Substitutions in a minibinder against a Massilicoli timonensis bactofilin

The surface covered by the binder lay near the C-terminus of the target, a bactofilin family protein from Massilicoli timonensis. It consisted of strand segments rich in isoleucine and leucine, a lysine-bearing turn between them, and a short polar tail. All structures and effects on binding described here were computed, not measured.

Target sequence, possibly one domain of the protein: MDSMMNETANNKTIIARKCKIVGEISANDDLLVYGEVKGNVNCVNDMVVGGSVEGDVEARELRVHGKAENNGKAGAIYGQVAVANCIVNGKIEGDCHIEGDMIVGSTADLIGEINAGSIEIQKGAALKGSLNINNQG

Starting binder sequence: GLTIEVEPREEDGYDVYEITIEDDDGNVILKGPFHKGDDNKPIIRDLTVERIVLKAVKDENDDWALKVTLYDKNDKSETVILEDESVKKYL

Co-folded model of the target and the binder:
Amino acid sequence: MDSMMNETANNKTIIARKCKIVGEISANDDLLVYGEVKGNVNCVNDMVVGGSVEGDVEARELRVHGKAENNGKAGAIYGQVAVANCIVNGKIEGDCHIEGDMIVGSTADLIGEINAGSIEIQKGAALKGSLNINNQG
Amino acid sequence: GLTIEVEPREEDGYDVYEITIEDDDGNVILKGPFHKGDDNKPIIRDLTVERIVLKAVKDENDDWALKVTLYDKNDKSETVILEDESVKKYL
Repeated sequence: MDSMMNETANNKTIIARKCKIVGEISANDDLLVYGEVKGNVNCVNDMVVGGSVEGDVEARELRVHGKAENNGKAGAIYGQVAVANCIVNGKIEGDCHIEGDMIVGSTADLIGEINAGSIEIQKGAALKGSLNINNQG
Repeated sequence: GLTIEVEPREEDGYDVYEITIEDDDGNVILKGPFHKGDDNKPIIRDLTVERIVLKAVKDENDDWALKVTLYDKNDKSETVILEDESVKKYL
């Protein structure tokens, strides 16, 4: 991503907690979702979910907040996820396609097929569905 | 794909994770606590497992194997490489 105007920081798009968006989102910078999104999200850079997304998600790096990180409300994604790397402390219900590393935190709740290059599972995590390690597709 | 279930339990005075890995047909590929000296069983004496890392690795013959690393809260770890044909088939 181009950062020549600001040292190493990317611009950020923030969907605030009280915001509700229906439709597709395309972001060329970091995207922080604390509100509700109904639609697919294509983020070229890093993405954080503390609210909810009902739709498919593409991003470079993805973090889904758990309750501890987000004032008692876990982030959630209902749809397919395709990202380079992922840290999940909230909920994903849908198939995940992770090119590299997936970290499944102790409060995570994952339902669906997971494809990842590696997966770290922390004590307490809930996983249901199949796992394919060595994502060659 | 593989289905992974992880459950803490106590065995012979040790805290262990019981790991069950199943294929899409419901066949159990890996189950049980790991012991050093038995295939697919790491040493977990004095290790309270806080996280598990699973990663596909290649051996010298370019065949896939499953690397399982168990960590305690202080990052003390035990690693097992699973090269069994029933596991390699699904990697």

The binder had 91 residues, so every higher residue number belongs to the target. A script chose the substitutions and made them on the best design so far, called the reference.

The first design combined L47P, in a binder loop, with V53T, in strand 4. Neither old residue had assignable contacts, because the starting binder could not be placed reliably on the target. The pair was predicted to improve binding and became the reference. P47 grazed target K123, and T53 packed against target E120. Proline may have stiffened the loop, and threonine may have offered the glutamate a more polar neighbour while keeping valine's strand-friendly branching.

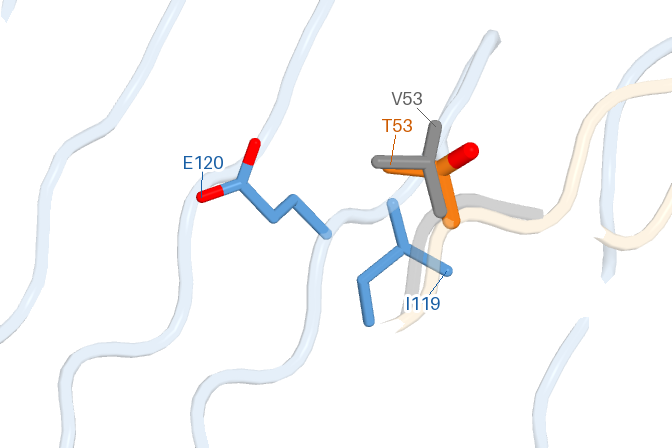
V53T near target I119 and E120, with the old side chain gray, the new one orange and target residues blue. The close-ups each come from a single predicted structure, whose polar contacts are dashed; some don't hold up in repeat predictions, and the text doesn't count them.

Next came P8V in strand 1 and K55E in strand 4. P8 had lightly touched target G124, A125 and A126, while K55 had rested on S118. This design was predicted to impair binding and was dropped. Its placement was uncertain, leaving no contacts to explain the loss.

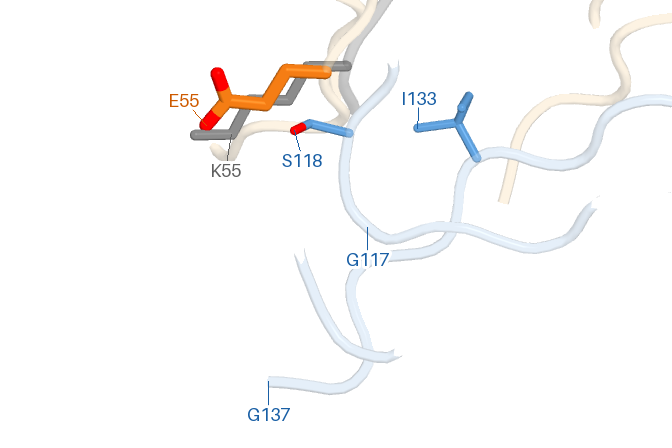
K55E with target G117, S118, I133 and G137.

P8T replaced the same proline beside the target's turn, together with Y17L in strand 2, where tyrosine had packed against K123. Binding was predicted to improve, and both substitutions were kept. T8 lay against target G124 and hydrogen-bonded to its backbone, while L17 preserved the K123 contact. Threonine's hydroxyl, which proline lacks, plausibly helped secure the turn, although leucine may also have contributed.

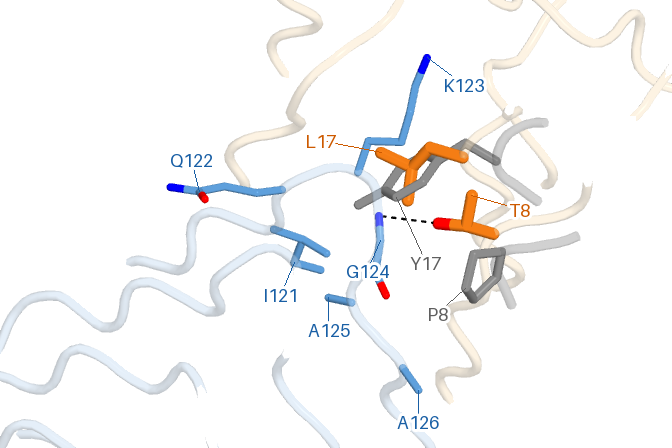
Y17L and P8T beside target residues I121 through A126.

E7L changed a strand 1 residue that skimmed target A125, and L17Q changed the leucine lying against K123. Together they were predicted to impair binding, so the reference stood. L7 remained marginal, while Q17 kept the K123 contact and added a hydrogen bond to the backbone of target Q122. That bond may not have repaid the cost of taking an amide out of water, or L7 may have left nonpolar surface exposed.

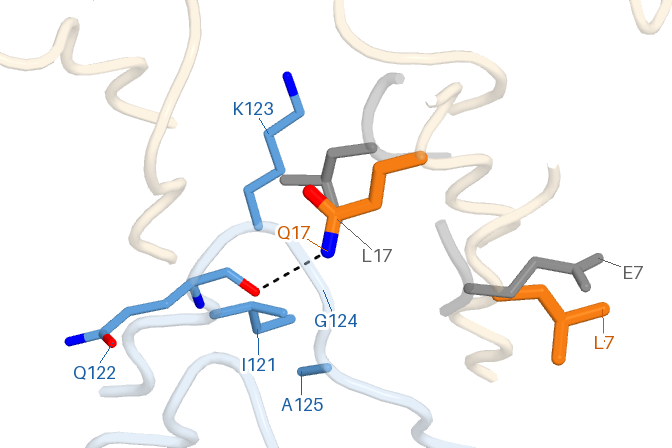
L17Q and E7L beside target residues I121 through A125.

Strand 4 then received I52T and A56I. I52 had shared a backbone hydrogen bond with target I121, and A56 had brushed G117, I133 and N135. The combination was predicted to impair binding severely and was discarded. No dependable bound arrangement emerged. Threonine may have weakened the strand's hydrophobic support, or isoleucine may have been too bulky for alanine's place.

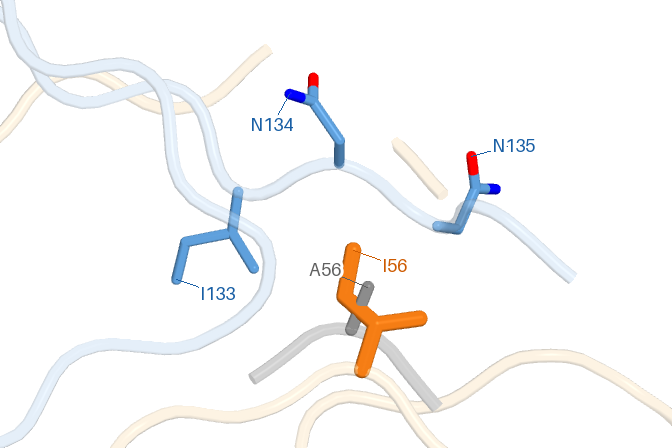
A56I with target I133, N134 and N135.

D46E and L91Q both fell in binder loops. D46 had no lasting contact with the target, and L91 just reached I133. A large impairment of binding was predicted, and neither was retained. The binder again lacked a reliable placement. Losing a nonpolar group near I133 was one possible cause, but such sparse contacts did not explain the size of the effect.

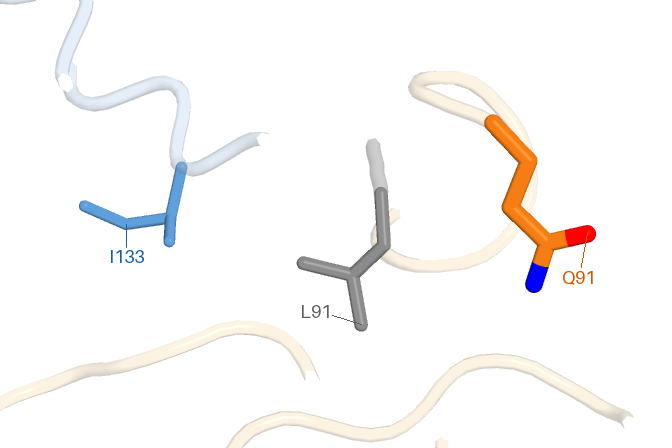
L91Q near target I133, with the variant laid onto the earlier design's pose.

Another design paired V49D, at a loop residue that grazed target K123, with T53L, where threonine now touched I119 and E120 only lightly. It was predicted to impair binding greatly and was set aside. The modelled complex was too uncertain to read. Placing an acid near the lysine evidently was not enough, perhaps because valine supported the binder's own loop or because leucine suited strand 4 less well.

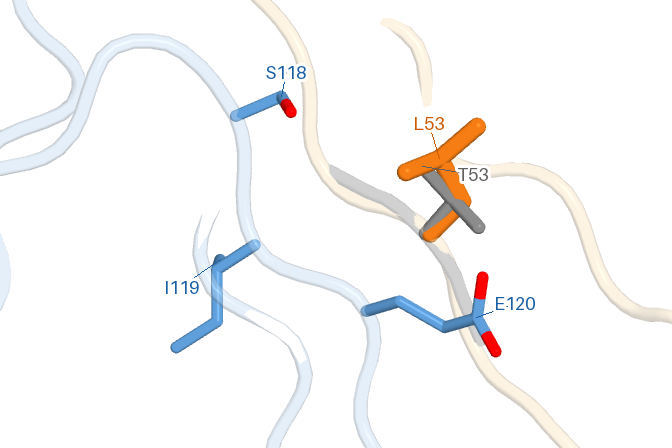
T53L with target S118, I119 and E120.

I21L was made alone, at a strand 2 position without persistent target contact. It was predicted to improve binding and entered the reference. L21 made glancing contact with target L131. Since the two side chains are the same size, the gain probably came from shape, with the shifted branch fitting better between the binder's interior and the target.

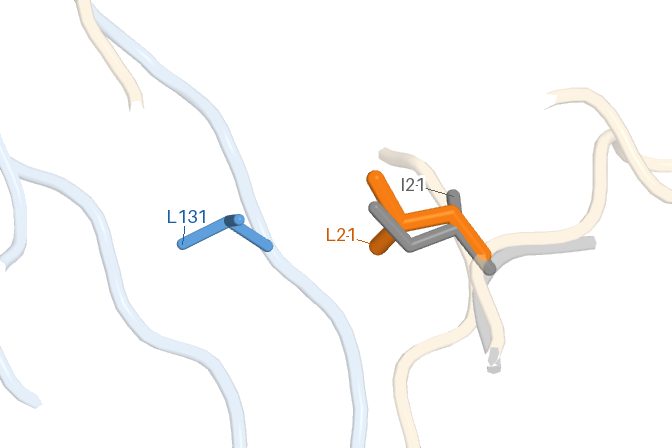
I21L near target L131.

I4M altered strand 1, where isoleucine had packed against target L127, S130 and L131 and formed a backbone hydrogen bond with G129. Predicted binding was essentially unchanged, and the reference kept I4. M4 retained all of these contacts except S130, suggesting that a flexible hydrophobic chain of similar size could do the same job.

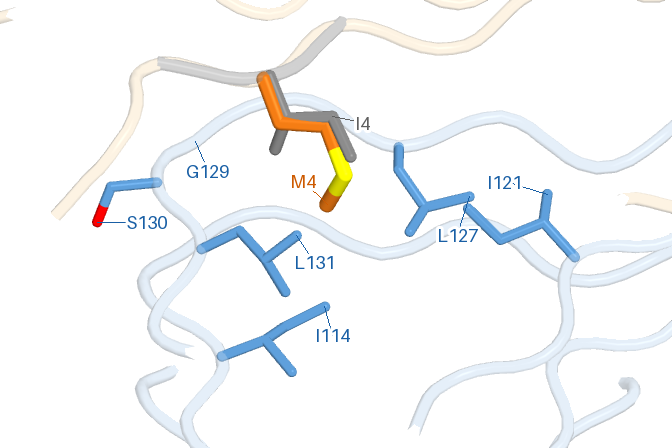
I4M among target I114, I121, L127, G129, S130 and L131.

T3D and L54M followed. T3, in strand 1, had skimmed target G129 and S130, while L54, in strand 4, had met I119 through both packing and a backbone hydrogen bond. The design was predicted to improve binding, and both substitutions were carried forward. The new residues had the same partners as the old, so the contacts did not explain the gain. Methionine may simply have settled more easily against I119.

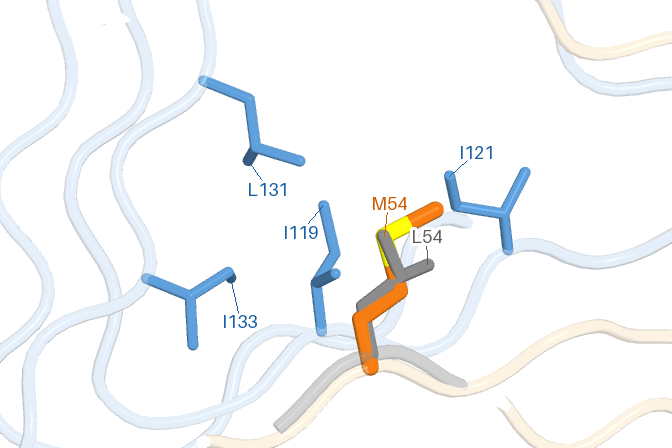
L54M among target I119, I121, L131 and I133.

I4W and D15W introduced tryptophans into strands 1 and 2. I4 had contacted target L127, G129, S130 and L131, and the backbone of D15 had hydrogen-bonded to K123. The pair was predicted to impair binding and was not kept. W15 spread over target I121 through G124 and bonded to the backbone of A125, while W4 packed against L131 and I133. Strand 1 slipped along the target by two residues: the backbone partner of binder L2 moved from L131 to I133, that of position 4 from G129 to L131, and that of V6 from L127 to G129. V6 also lost its packing against I121. The added bulk probably forced a less favorable strand alignment.

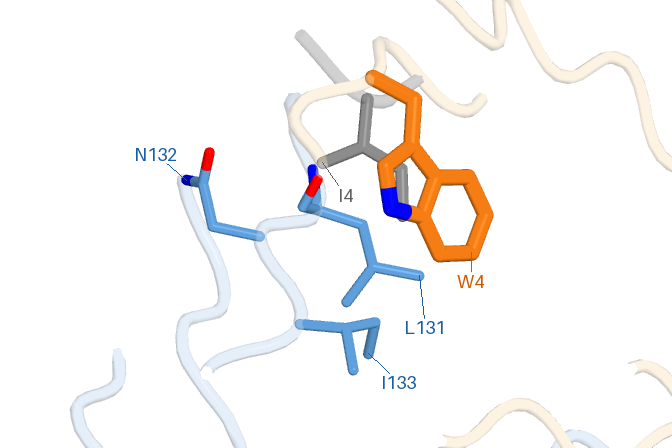
I4W with target L131, N132 and I133, the old binder laid onto the new pose.

I4M returned alongside T48D. I4 still lay against target L127, S130 and L131, whereas loop residue T48 had no regular target partner. This combination was predicted to improve binding and became the reference. M4 packed against L127 and L131 and kept the G129 backbone bond, D48 made no lasting contact, and binder E50 stopped packing against K123. The earlier neutrality of I4M hinted at a role for D48, perhaps through loop shape or charge, but the background had changed since then.

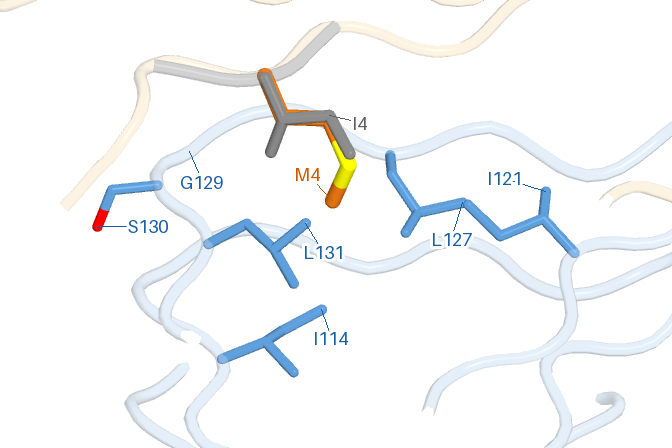
I4M, made alongside T48D, with target I114, I121, L127 and G129 through L131.

L17W and E50R changed two partners of target K123. L17 had packed against it, and E50, in strand 4, had held it by a backbone hydrogen bond and a salt bridge. The substitutions were predicted to impair binding, leaving the reference in place. W17 covered target I121 through K123 and bonded to the A125 backbone, but R50 kept only the backbone bond. Hydrogen bonds from binder T8 to G124, and from D15 and P47 to K123, also disappeared. Charge reversal, bulk or both probably disrupted the network around the turn.

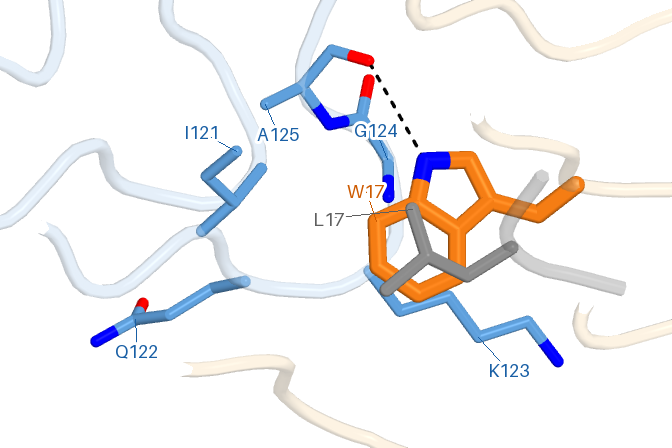
L17W beside target residues I121 through A125.

In strand 4, T53E and A56L replaced residues that rested on target E120 and N135, respectively. Impaired binding was predicted, and the design was dropped. E53 only brushed I119 and E120, whereas L56 packed against I133, N134 and N135. Repulsion between the glutamates may have outweighed the wider leucine contact, or that contact may itself have reflected crowding.

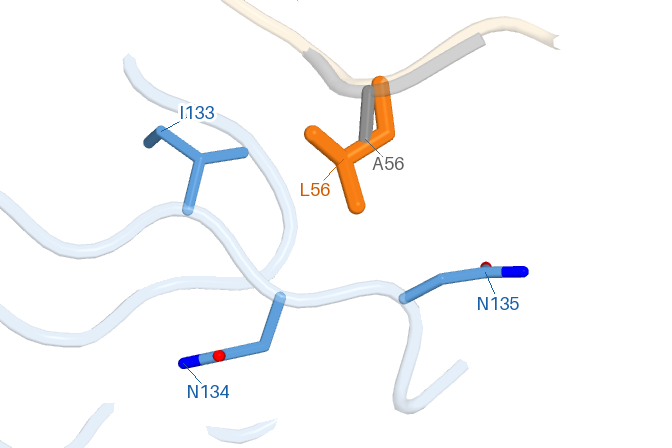
A56L with target I133, N134 and N135.

V49R changed only the loop valine at the fringe of target K123. It was predicted to impair binding sharply, so valine stayed. R49 touched K123 just as lightly, and the contacts offered little explanation. Designs with either charge here had now fared badly, suggesting that valine helped organize the binder itself, although V49D had not been tested alone.

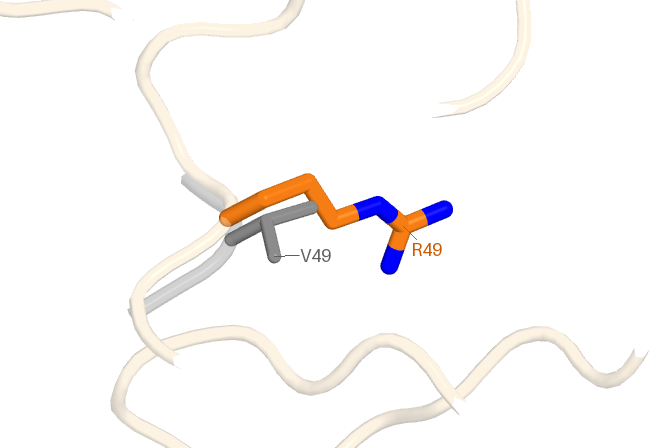
V49R, with no target residue close enough to be drawn.

L2N in strand 1 was paired with Y90N in the binder's helix. L2 had formed a backbone hydrogen bond with target L131, and Y90 had grazed N132 and I133. These substitutions were predicted to impair binding and were not adopted. N2 kept the backbone bond, and N90 still just reached I133. With so little change in contacts, the cost may have lain in lost hydrophobic packing within the binder.

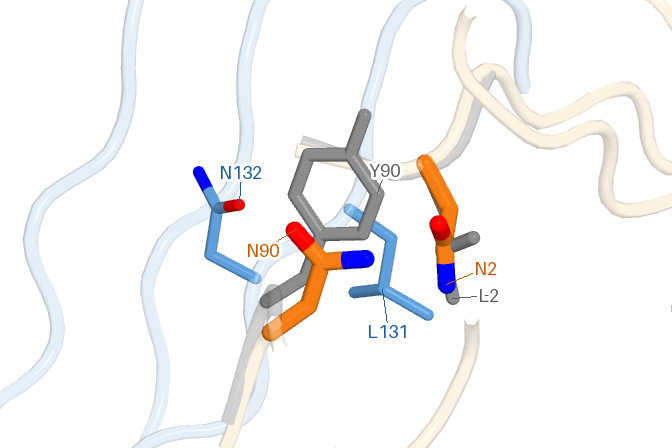
L2N and Y90N near target L131 and N132.

The best design overall was the one produced by I4M with T48D. It carried T3D, I4M, P8T, Y17L, I21L, L47P, T48D, V53T and L54M, had a confidently modelled interface, and was predicted to bind far better than the starting design.

Final binder sequence: GLDMEVETREEDGYDVLEITLEDDDGNVILKGPFHKGDDNKPIIRDPDVERITMKAVKDENDDWALKVTLYDKNDKSETVILEDESVKKYL

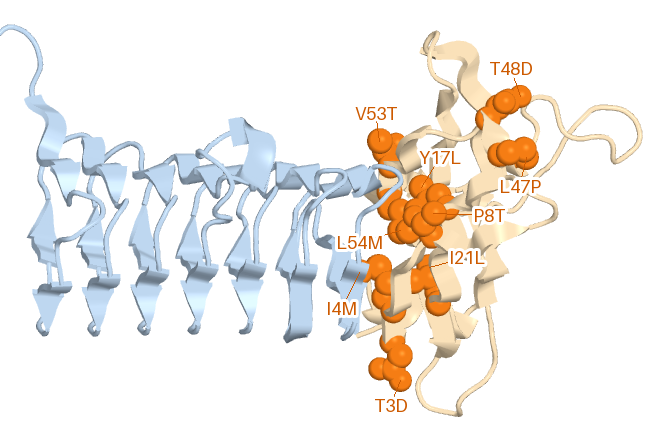
The whole final complex, with the target pale blue, the binder pale orange and side chains that differ from the start as orange spheres.

The predictions favored a binder that paired backbones with both stretches of target strand: binder positions 2, 4 and 6 with L131, G129 and L127, and positions 50, 52 and 54 with K123, I121 and I119. Moderately sized hydrophobic side chains covered the target's nonpolar residues, with M4, V6 and M54 against I119, I121, L127 and L131, and L66 and L91 against I133. Leucine was preferred to isoleucine at binder position 21, and W64 lay against the target's tail.

Around the target's turn, the favored arrangement had a small hydrogen-bonding side chain at binder position 8, leucine at 17 and an acid at 50 facing K123, which the backbones of D15 and P47 also held. Target E120 was met by a basic R51 and a small, neutral T53. The predictions argued most directly against replacing binder V49 with arginine. Paired substitutions also cautioned against tryptophan at 4, 15 or 17, charge reversal at 50 or 55, larger residues at 53 or 56, and polar replacements at 2, 17, 49, 52, 90 or 91. Extra contacts were not favored when they came with a shifted strand pairing or a loosened hold on K123.